User: The target is a helix-turn-helix domain-containing protein from Pseudomonas, possibly just one domain of it, and the binder is an antibody Fv.

Target: MTVQDLLKALIDKGFLQREIAKEVGVTQPTIHRALKGSSVSYELGKAIERLVERVELAEQRDDNHGANDSPACHSEAVL

Starting binder: VH: QVQLKQSGPGLVQPSQSLSITCTVSGFSLAIQAMHWVRQSPGKGLEWLGVILIMDATNYNTPFTSRLSINKDNSKSQVFFKMNSLQSNDTAIYYCARAKGVGRGGFYYWGQGTLVTVSA VL: DILLTQSPVILSVSPGERVSFSCRASQSIDKYLHWYQQRTNGSPRLLIKYATESADGIPSRFSGSGSGTDFTLSINSVESEDIADYYCQQDYNDQDTFGAGTKLELK

Co-folded model of the target and the binder:
């Protein structure tokens, strides 16, 4: 929910801080400070939210790619 | 199984543009950065640039004025374009990606596209 | 740009010998150094990532060491299939660079 929580979620998915920084158009120190709880601009917070949303939607669409991890993938095959 | 398949012309006239398409399968472009690397006898391996998850690009500095990388996530395609080719741009061009969502070196490489710029 | 200097240019060894490849960075790159093998007519193959971590499917005779500016790739007992060019690559900053390579050949 917070920007700090969103950044932690990206780190958990395998992003480096400077990779996040490149994606959202800021410096790596800016991402580091935000991870430590510093306030962020509205525009940076919005960009981080869009990145997280994009990653989550892609993971949902990539069900066949991750099917080996989930027993509930039977209903995902729509032709 | 991740695959990167390249297409595009092999012979290019001087000062023309190069276009290569990298078609991917086995993963989503929406969560993977895609890189381009070339290999030439004169300069060896050169990183050319990357297109990031959110479509931002970052190019190797000397190529900034003539390089354009785009993608279409719905078609699983990455498009490489380089303008104003000269003979020293003769090289094998590769698309590549890391294994995970982040970095860690390039696990997956396209088969390469030999580009020859005629005299 | 971060310059990666590989040495020597050529390594000539007999089968079964231990060999080491050197890569030096012009500034500290922490652990963000990766090693590749390239056989004749092949695409590069990732061997070692993050200086020390073996990539999937890489034989245990390959190992990496170092951090900061000085990095080493080692093959503890060279086999004929190891004849190739070897490259280091850094992705520490937003301008990836490669070393010029070291050629491994058999005596």

Where does the binder sit?

Model: On a mostly helical surface. VH V101 lies against target F15, and VH R103 reaches L16 and forms a salt bridge with E19. CDR-H2 meets target E23, L51 and R54, while VH I31 rests on A58. Numbering runs sequentially along each chain, without an antibody scheme. All structures and binding outcomes here are computed, not measured.

User: Each candidate is compared with the parent, the best design so far. Take VH L52K + VL Y92H. L52 rests against target E23, and Y92 has no stable contact. Is this a stronger binder?

Model: No, it is predicted to be weaker, and the model cannot place it reliably. Lysine might seem a natural partner for glutamate, but it gives up leucine's nonpolar bulk. Either swap could be responsible.

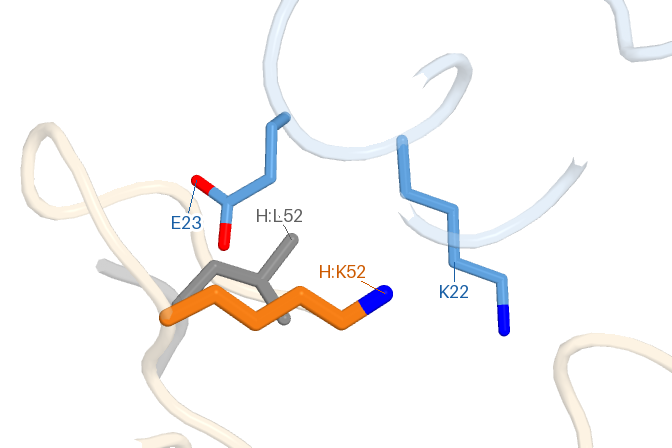
VH L52K near target K22 and E23, with the old side chain gray, the new one orange and target residues blue. Each close-up shows one of several predicted models, with close polar atoms joined by dashes; some don't hold up in repeat predictions, and the text doesn't count them.

User: What happens to binding with VH A33M? This CDR-H1 alanine makes no lasting target contact.

Model: Predicted binding improves, so this becomes the parent. M33 reaches target F15, probably covering an aromatic surface that alanine is too short to meet. The pose shifts, giving VH R97 a salt bridge to target D62, while VH M54 leaves L51.

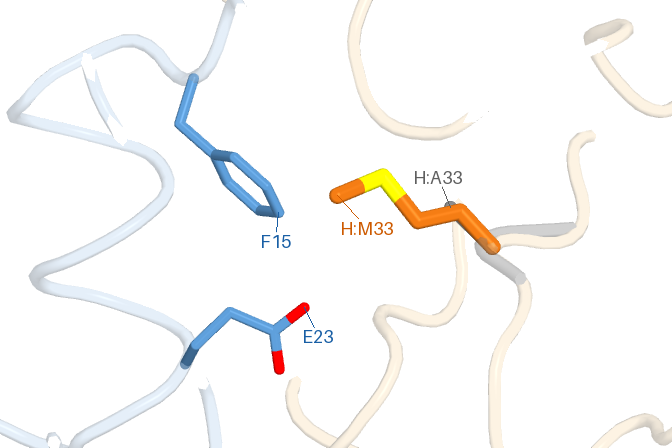
VH A33M with target F15 and E23.

User: VH S28 grazes target R61, and VH N58 lies against K22. Should S28Y + N58W bind worse than the parent?

Model: Yes, the prediction is worse. Y28 settles against target R61 and W58 against R18 and K22, but the binder moves and VH R97 loses its salt bridge to D62. The large rings may gain their contacts at the expense of the overall fit.

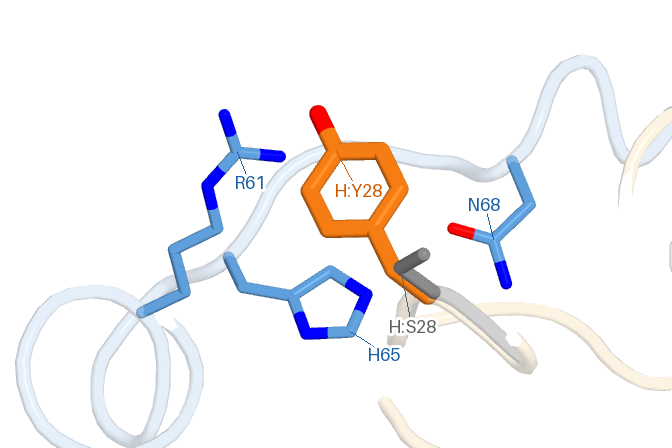
VH S28Y with target R61, H65 and N68.

User: Does VH Y108R hurt binding? Y108, in CDR-H3, has no steady hold on the target.

Model: No, predicted binding is essentially unchanged, and the parent stays. Arginine finds no steady partner either, which probably explains the tolerance. A shift in pose trades some CDR-H2 contacts for others.

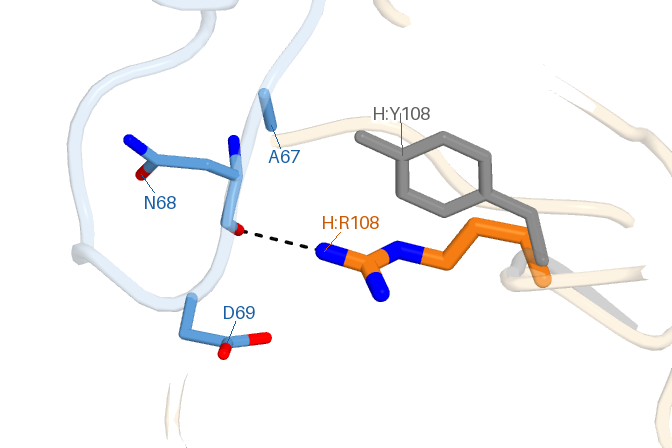
VH Y108R with target A67, N68 and D69.

User: VH A56 and N58 both touch target K22, and VH K99 brushes D62. Summarise the binding consequence of A56W + N58D + K99T.

Model: Greatly reduced binding is predicted, with no dependable docking arrangement. Tryptophan may crowd the space beside target K22, and two of the swaps make the binder more negative, but their effects cannot be separated.

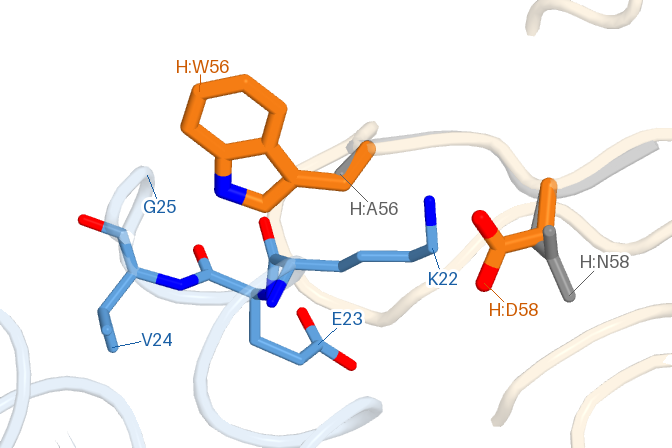
VH N58D and A56W with target K22, E23, V24 and G25.

User: In the parent, VH L52 sits against target K22 and E23. Does L52F bind more tightly or more loosely?

Model: More loosely, by the prediction. F52 touches the same residues, but the pose changes and VH I31 comes away from target L57. In this parent, fitting the ring may displace the neighbouring loop.

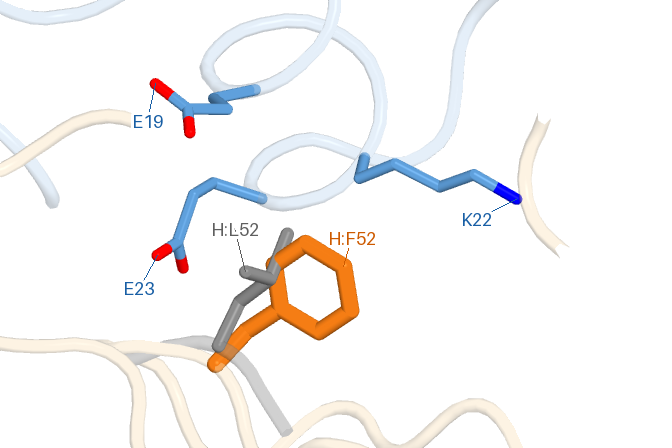
VH L52F with target E19, K22 and E23.

User: VH M54 contacts target E23 and R54, and its backbone hydrogen-bonds to E23. Is M54W a stronger binder?

Model: No, it is expected to be weaker. W54 keeps those interactions, but the binder repositions. Despite gains elsewhere in CDR-H2, VH I53 loses its packing and backbone hydrogen bond with target R54, and VH I31 leaves L57. Flexible methionine probably fits here more easily than a broad, rigid ring.

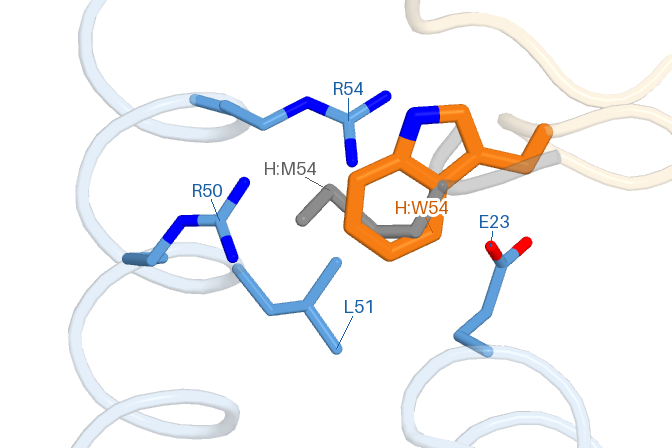
VH M54W with target E23, R50, L51 and R54.

User: VH I53 leans on target R54 and makes backbone hydrogen bonds to E23 and R54. What happens with I53K?

Model: Predicted binding deteriorates sharply, and no reliable pose emerges. Lysine would bring a positive charge next to target R54 and the nonpolar F15, L51 and V55, a likely mismatch.

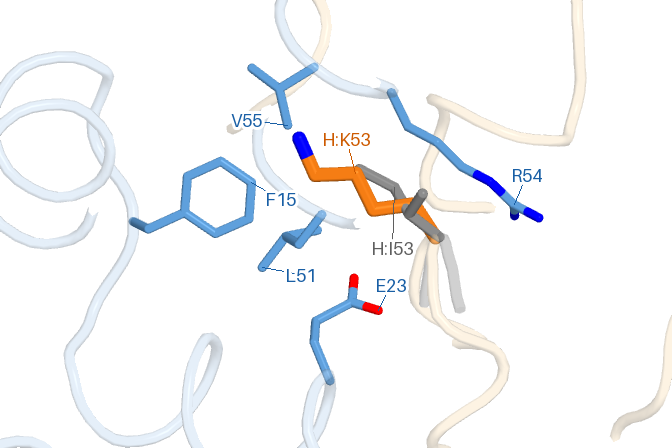
VH I53K with target F15, E23, L51, R54 and V55.

User: Should VH M54K + VH V101R + VL Y50R bind worse? M54 meets target E23 and R54, V101 covers F15 and V55, and Y50 has no regular contact.

Model: Yes, far worse in the model, which cannot settle on a placement. Replacing nonpolar contact residues with charged ones plausibly spoils the packing, though no single swap can be blamed.

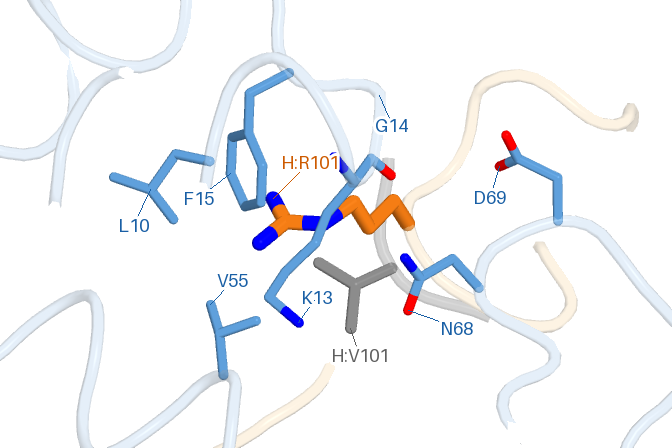
VH V101R with target L10, K13, G14, F15, V55, N68 and D69.

User: Back at VH I53, with its packing on target R54 and backbone bonds to E23 and R54, does I53V hurt?

Model: No, computed binding stays about level, so the parent is kept. In a shifted pose, V53 touches target L51 and R54 and keeps the bond to E23, though not the one to R54. Valine is also branched and nonpolar, which probably explains why it is tolerated where lysine is not.

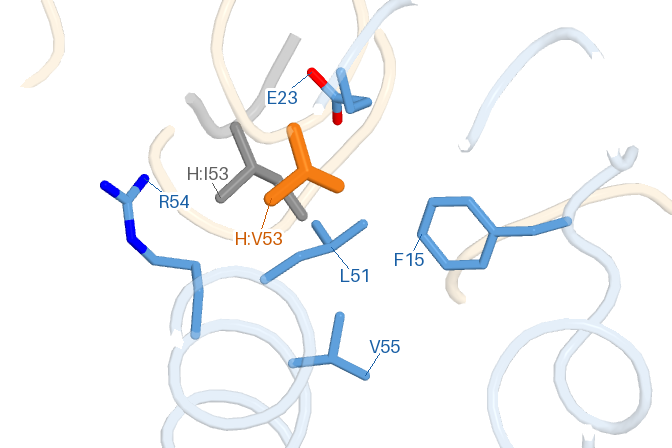
VH I53V with target F15, E23, L51, R54 and V55.

User: VH R103 now hydrogen-bonds to the backbone of target G14 and lies along L16. Summarise the consequence of R103K.

Model: Reduced binding is predicted. K103 touches target G14 without the hydrogen bond or the L16 contact, and as the pose moves, VH I53 loses its bond to R54. Keeping the positive charge apparently does not replace arginine's shape and hydrogen bonding.

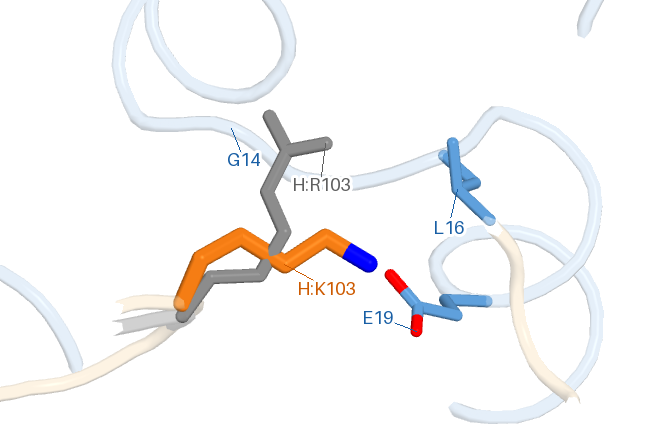
VH R103K with target G14, L16 and E19.

User: Does VH L52V + VL Y50D bind more tightly or more loosely? L52 contacts target K22 and E23, while Y50 holds nothing consistently.

Model: Much more loosely, the model predicts, and its placement is uncertain. Valine may be too short to span those target side chains, or the added aspartate may be unwelcome near this partly acidic surface.

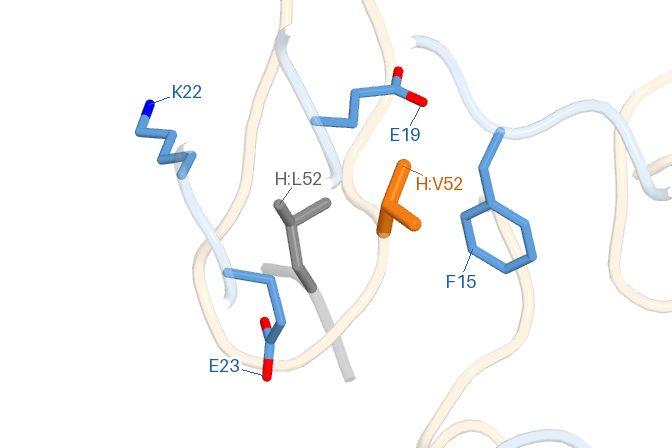
VH L52V with target F15, E19, K22 and E23.

User: Is VH K99G + VH R103E + VL N93D a stronger binder? K99 skims target D62, R103 engages G14 and L16, and N93 lightly touches L16 and R18.

Model: No, it is predicted to be much weaker, with no trustworthy pose. Every swap makes the binder more negative, which may be costly opposite target E19 and D62. Glycine could also loosen CDR-H3.

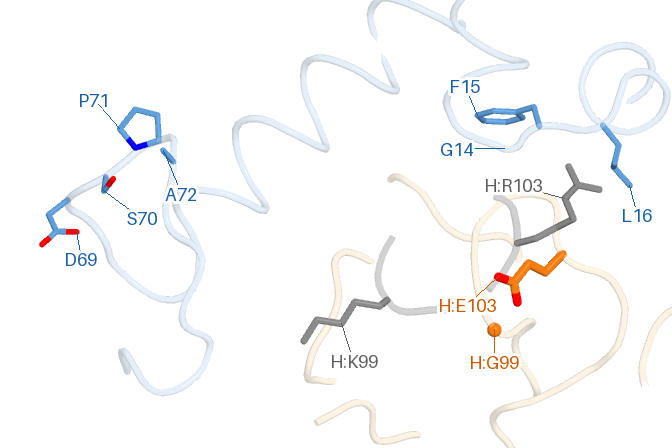
VH R103E and K99G with target G14, F15, L16, D69, S70, P71 and A72.

User: What happens with VH I53F + A56L + K99S? I53 holds target E23 and R54, A56 touches K22, and K99 just reaches D62.

Model: Predicted binding falls steeply, and the model finds no convincing complex. The larger side chains may overfill the space around CDR-H2. However, each candidate that replaces K99 fares badly, always alongside other swaps, so losing that lysine could matter too.

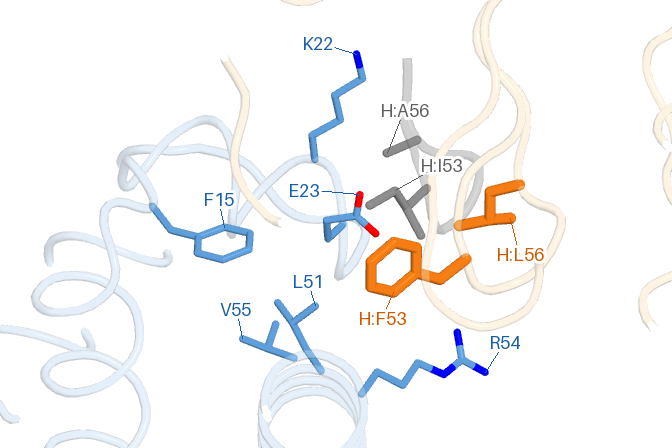
VH I53F and A56L with target F15, K22, E23, L51, R54 and V55.

User: VH I31 rests on target R54, L57 and A58, VH L52 on K22 and E23, and VH R103 on L16, with a bond to G14. Should I31A + L52F + R103Q bind worse?

Model: No, it is predicted to bind better, and all three swaps carry forward. A31 only grazes target R54 and A58, and Q103 brushes K13, while F52 spans E19, K22 and E23. In the new pose, VH M33 reaches E19 and the VH T57 backbone bonds to K22, although salt bridges to D62 and R18 are lost. Since L52F alone does worse, the smaller neighbours may let the ring settle, but neither is tested separately.

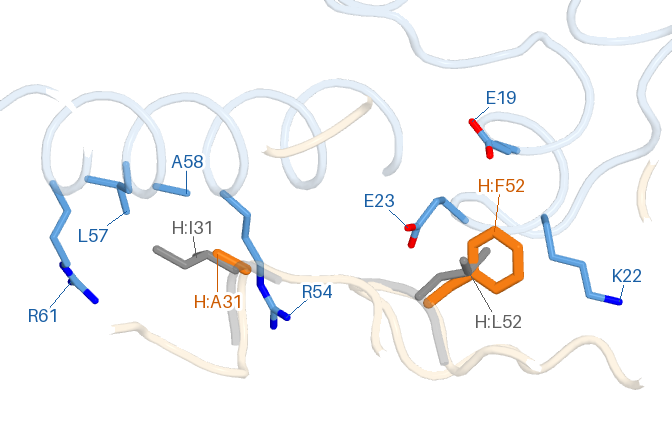
VH I31A and L52F with target E19, K22, E23, R54, L57, A58 and R61.

User: In this parent, VH N58 only skims target K22. Does N58T hurt binding?

Model: No, it helps in the prediction, and T58 is kept. Threonine touches target K22 just as lightly, so the contacts do not explain the gain.

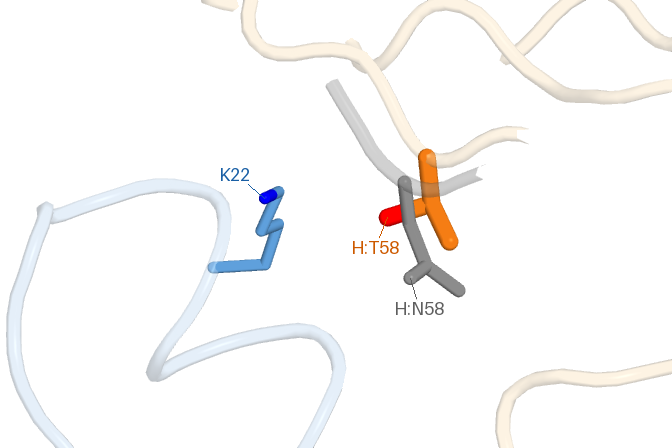
VH N58T with target K22.

User: VH Q103 has a slight contact with target K13. Summarise the consequence of Q103E.

Model: Reduced binding is expected. E103 forms no steady contact, even with that lysine. The two side chains are nearly the same shape, so the negative charge is the likely problem, perhaps because target E19 is in the vicinity.

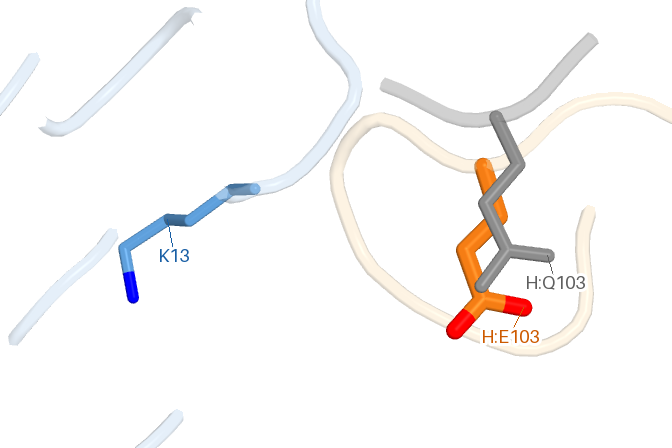
VH Q103E with target K13.

User: VH Q32 grazes target D62, and VH A56 sits against K22. Does Q32Y + A56P bind more tightly or more loosely?

Model: More tightly, by the prediction, so it becomes the parent. Y32 hydrogen-bonds to target D62, and P56 retains the K22 contact. Tyrosine's reach and proline's stiffening of CDR-H2 could each contribute.

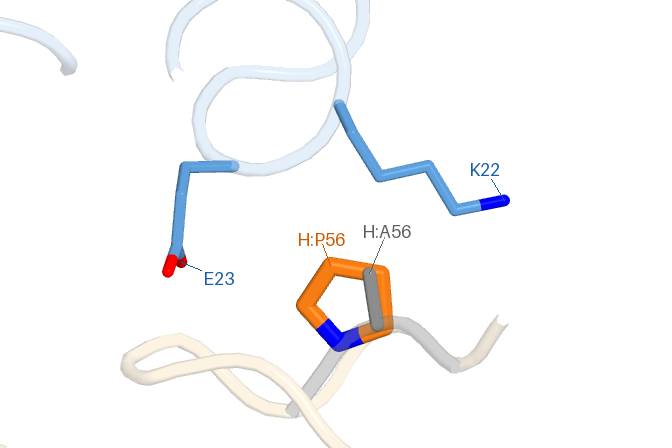
VH A56P with target K22 and E23.

User: Which design is best overall?

Model: That last candidate, carrying VH I31A + Q32Y + A33M + L52F + A56P + N58T + R103Q with VL unchanged. Its predicted binding is far better than the start's, and its interface is modelled with confidence.

Final binder: VH: QVQLKQSGPGLVQPSQSLSITCTVSGFSLAAYMMHWVRQSPGKGLEWLGVIFIMDPTTYNTPFTSRLSINKDNSKSQVFFKMNSLQSNDTAIYYCARAKGVGQGGFYYWGQGTLVTVSA VL: DILLTQSPVILSVSPGERVSFSCRASQSIDKYLHWYQQRTNGSPRLLIKYATESADGIPSRFSGSGSGTDFTLSINSVESEDIADYYCQQDYNDQDTFGAGTKLELK

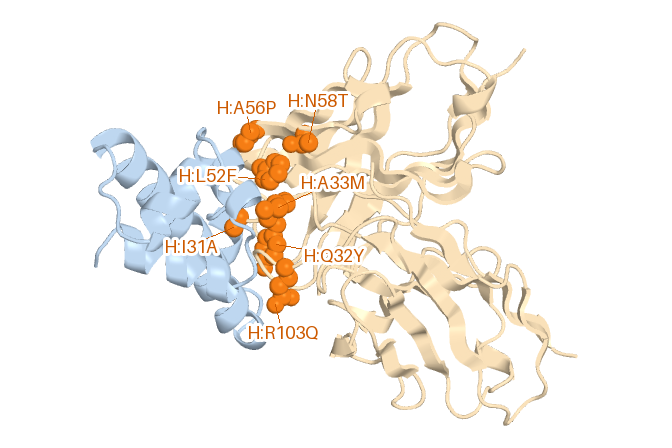
The final complex, with the target pale blue, the binder pale orange and side chains that differ from the start as orange spheres.

User: So what does this target want from a binder?

Model: The predictions favor nonpolar packing supported by backbone hydrogen bonds. VH M33, I53 and V101 gather around target F15, with I53 and VH M54 also covering L51 and R54. Position 53 suits a branched nonpolar residue, and 54 does better with methionine than tryptophan. VH F52 lies across target E19, K22 and E23, but is favored only in company with A31 and Q103. Compact VH P56 and T58 suit the edge by K22, and VH Y32 supplies a hydrogen bond to D62.

Backbone groups do much of the polar work: CDR-H2 bonds to target K22, E23 and R54, VH G102 to F15, and VL D91, Y92 and N93 to R18.

The predictions argue against lysine at VH 53 and glutamate at VH 103. Less certainly, because the swaps come in groups, they disfavor charges at VH 52, 54 and 101, bulky residues at VH 56 and 58, and removing VH K99. Although this site is rich in charged residues, close nonpolar fit appears more useful than adding opposite charges.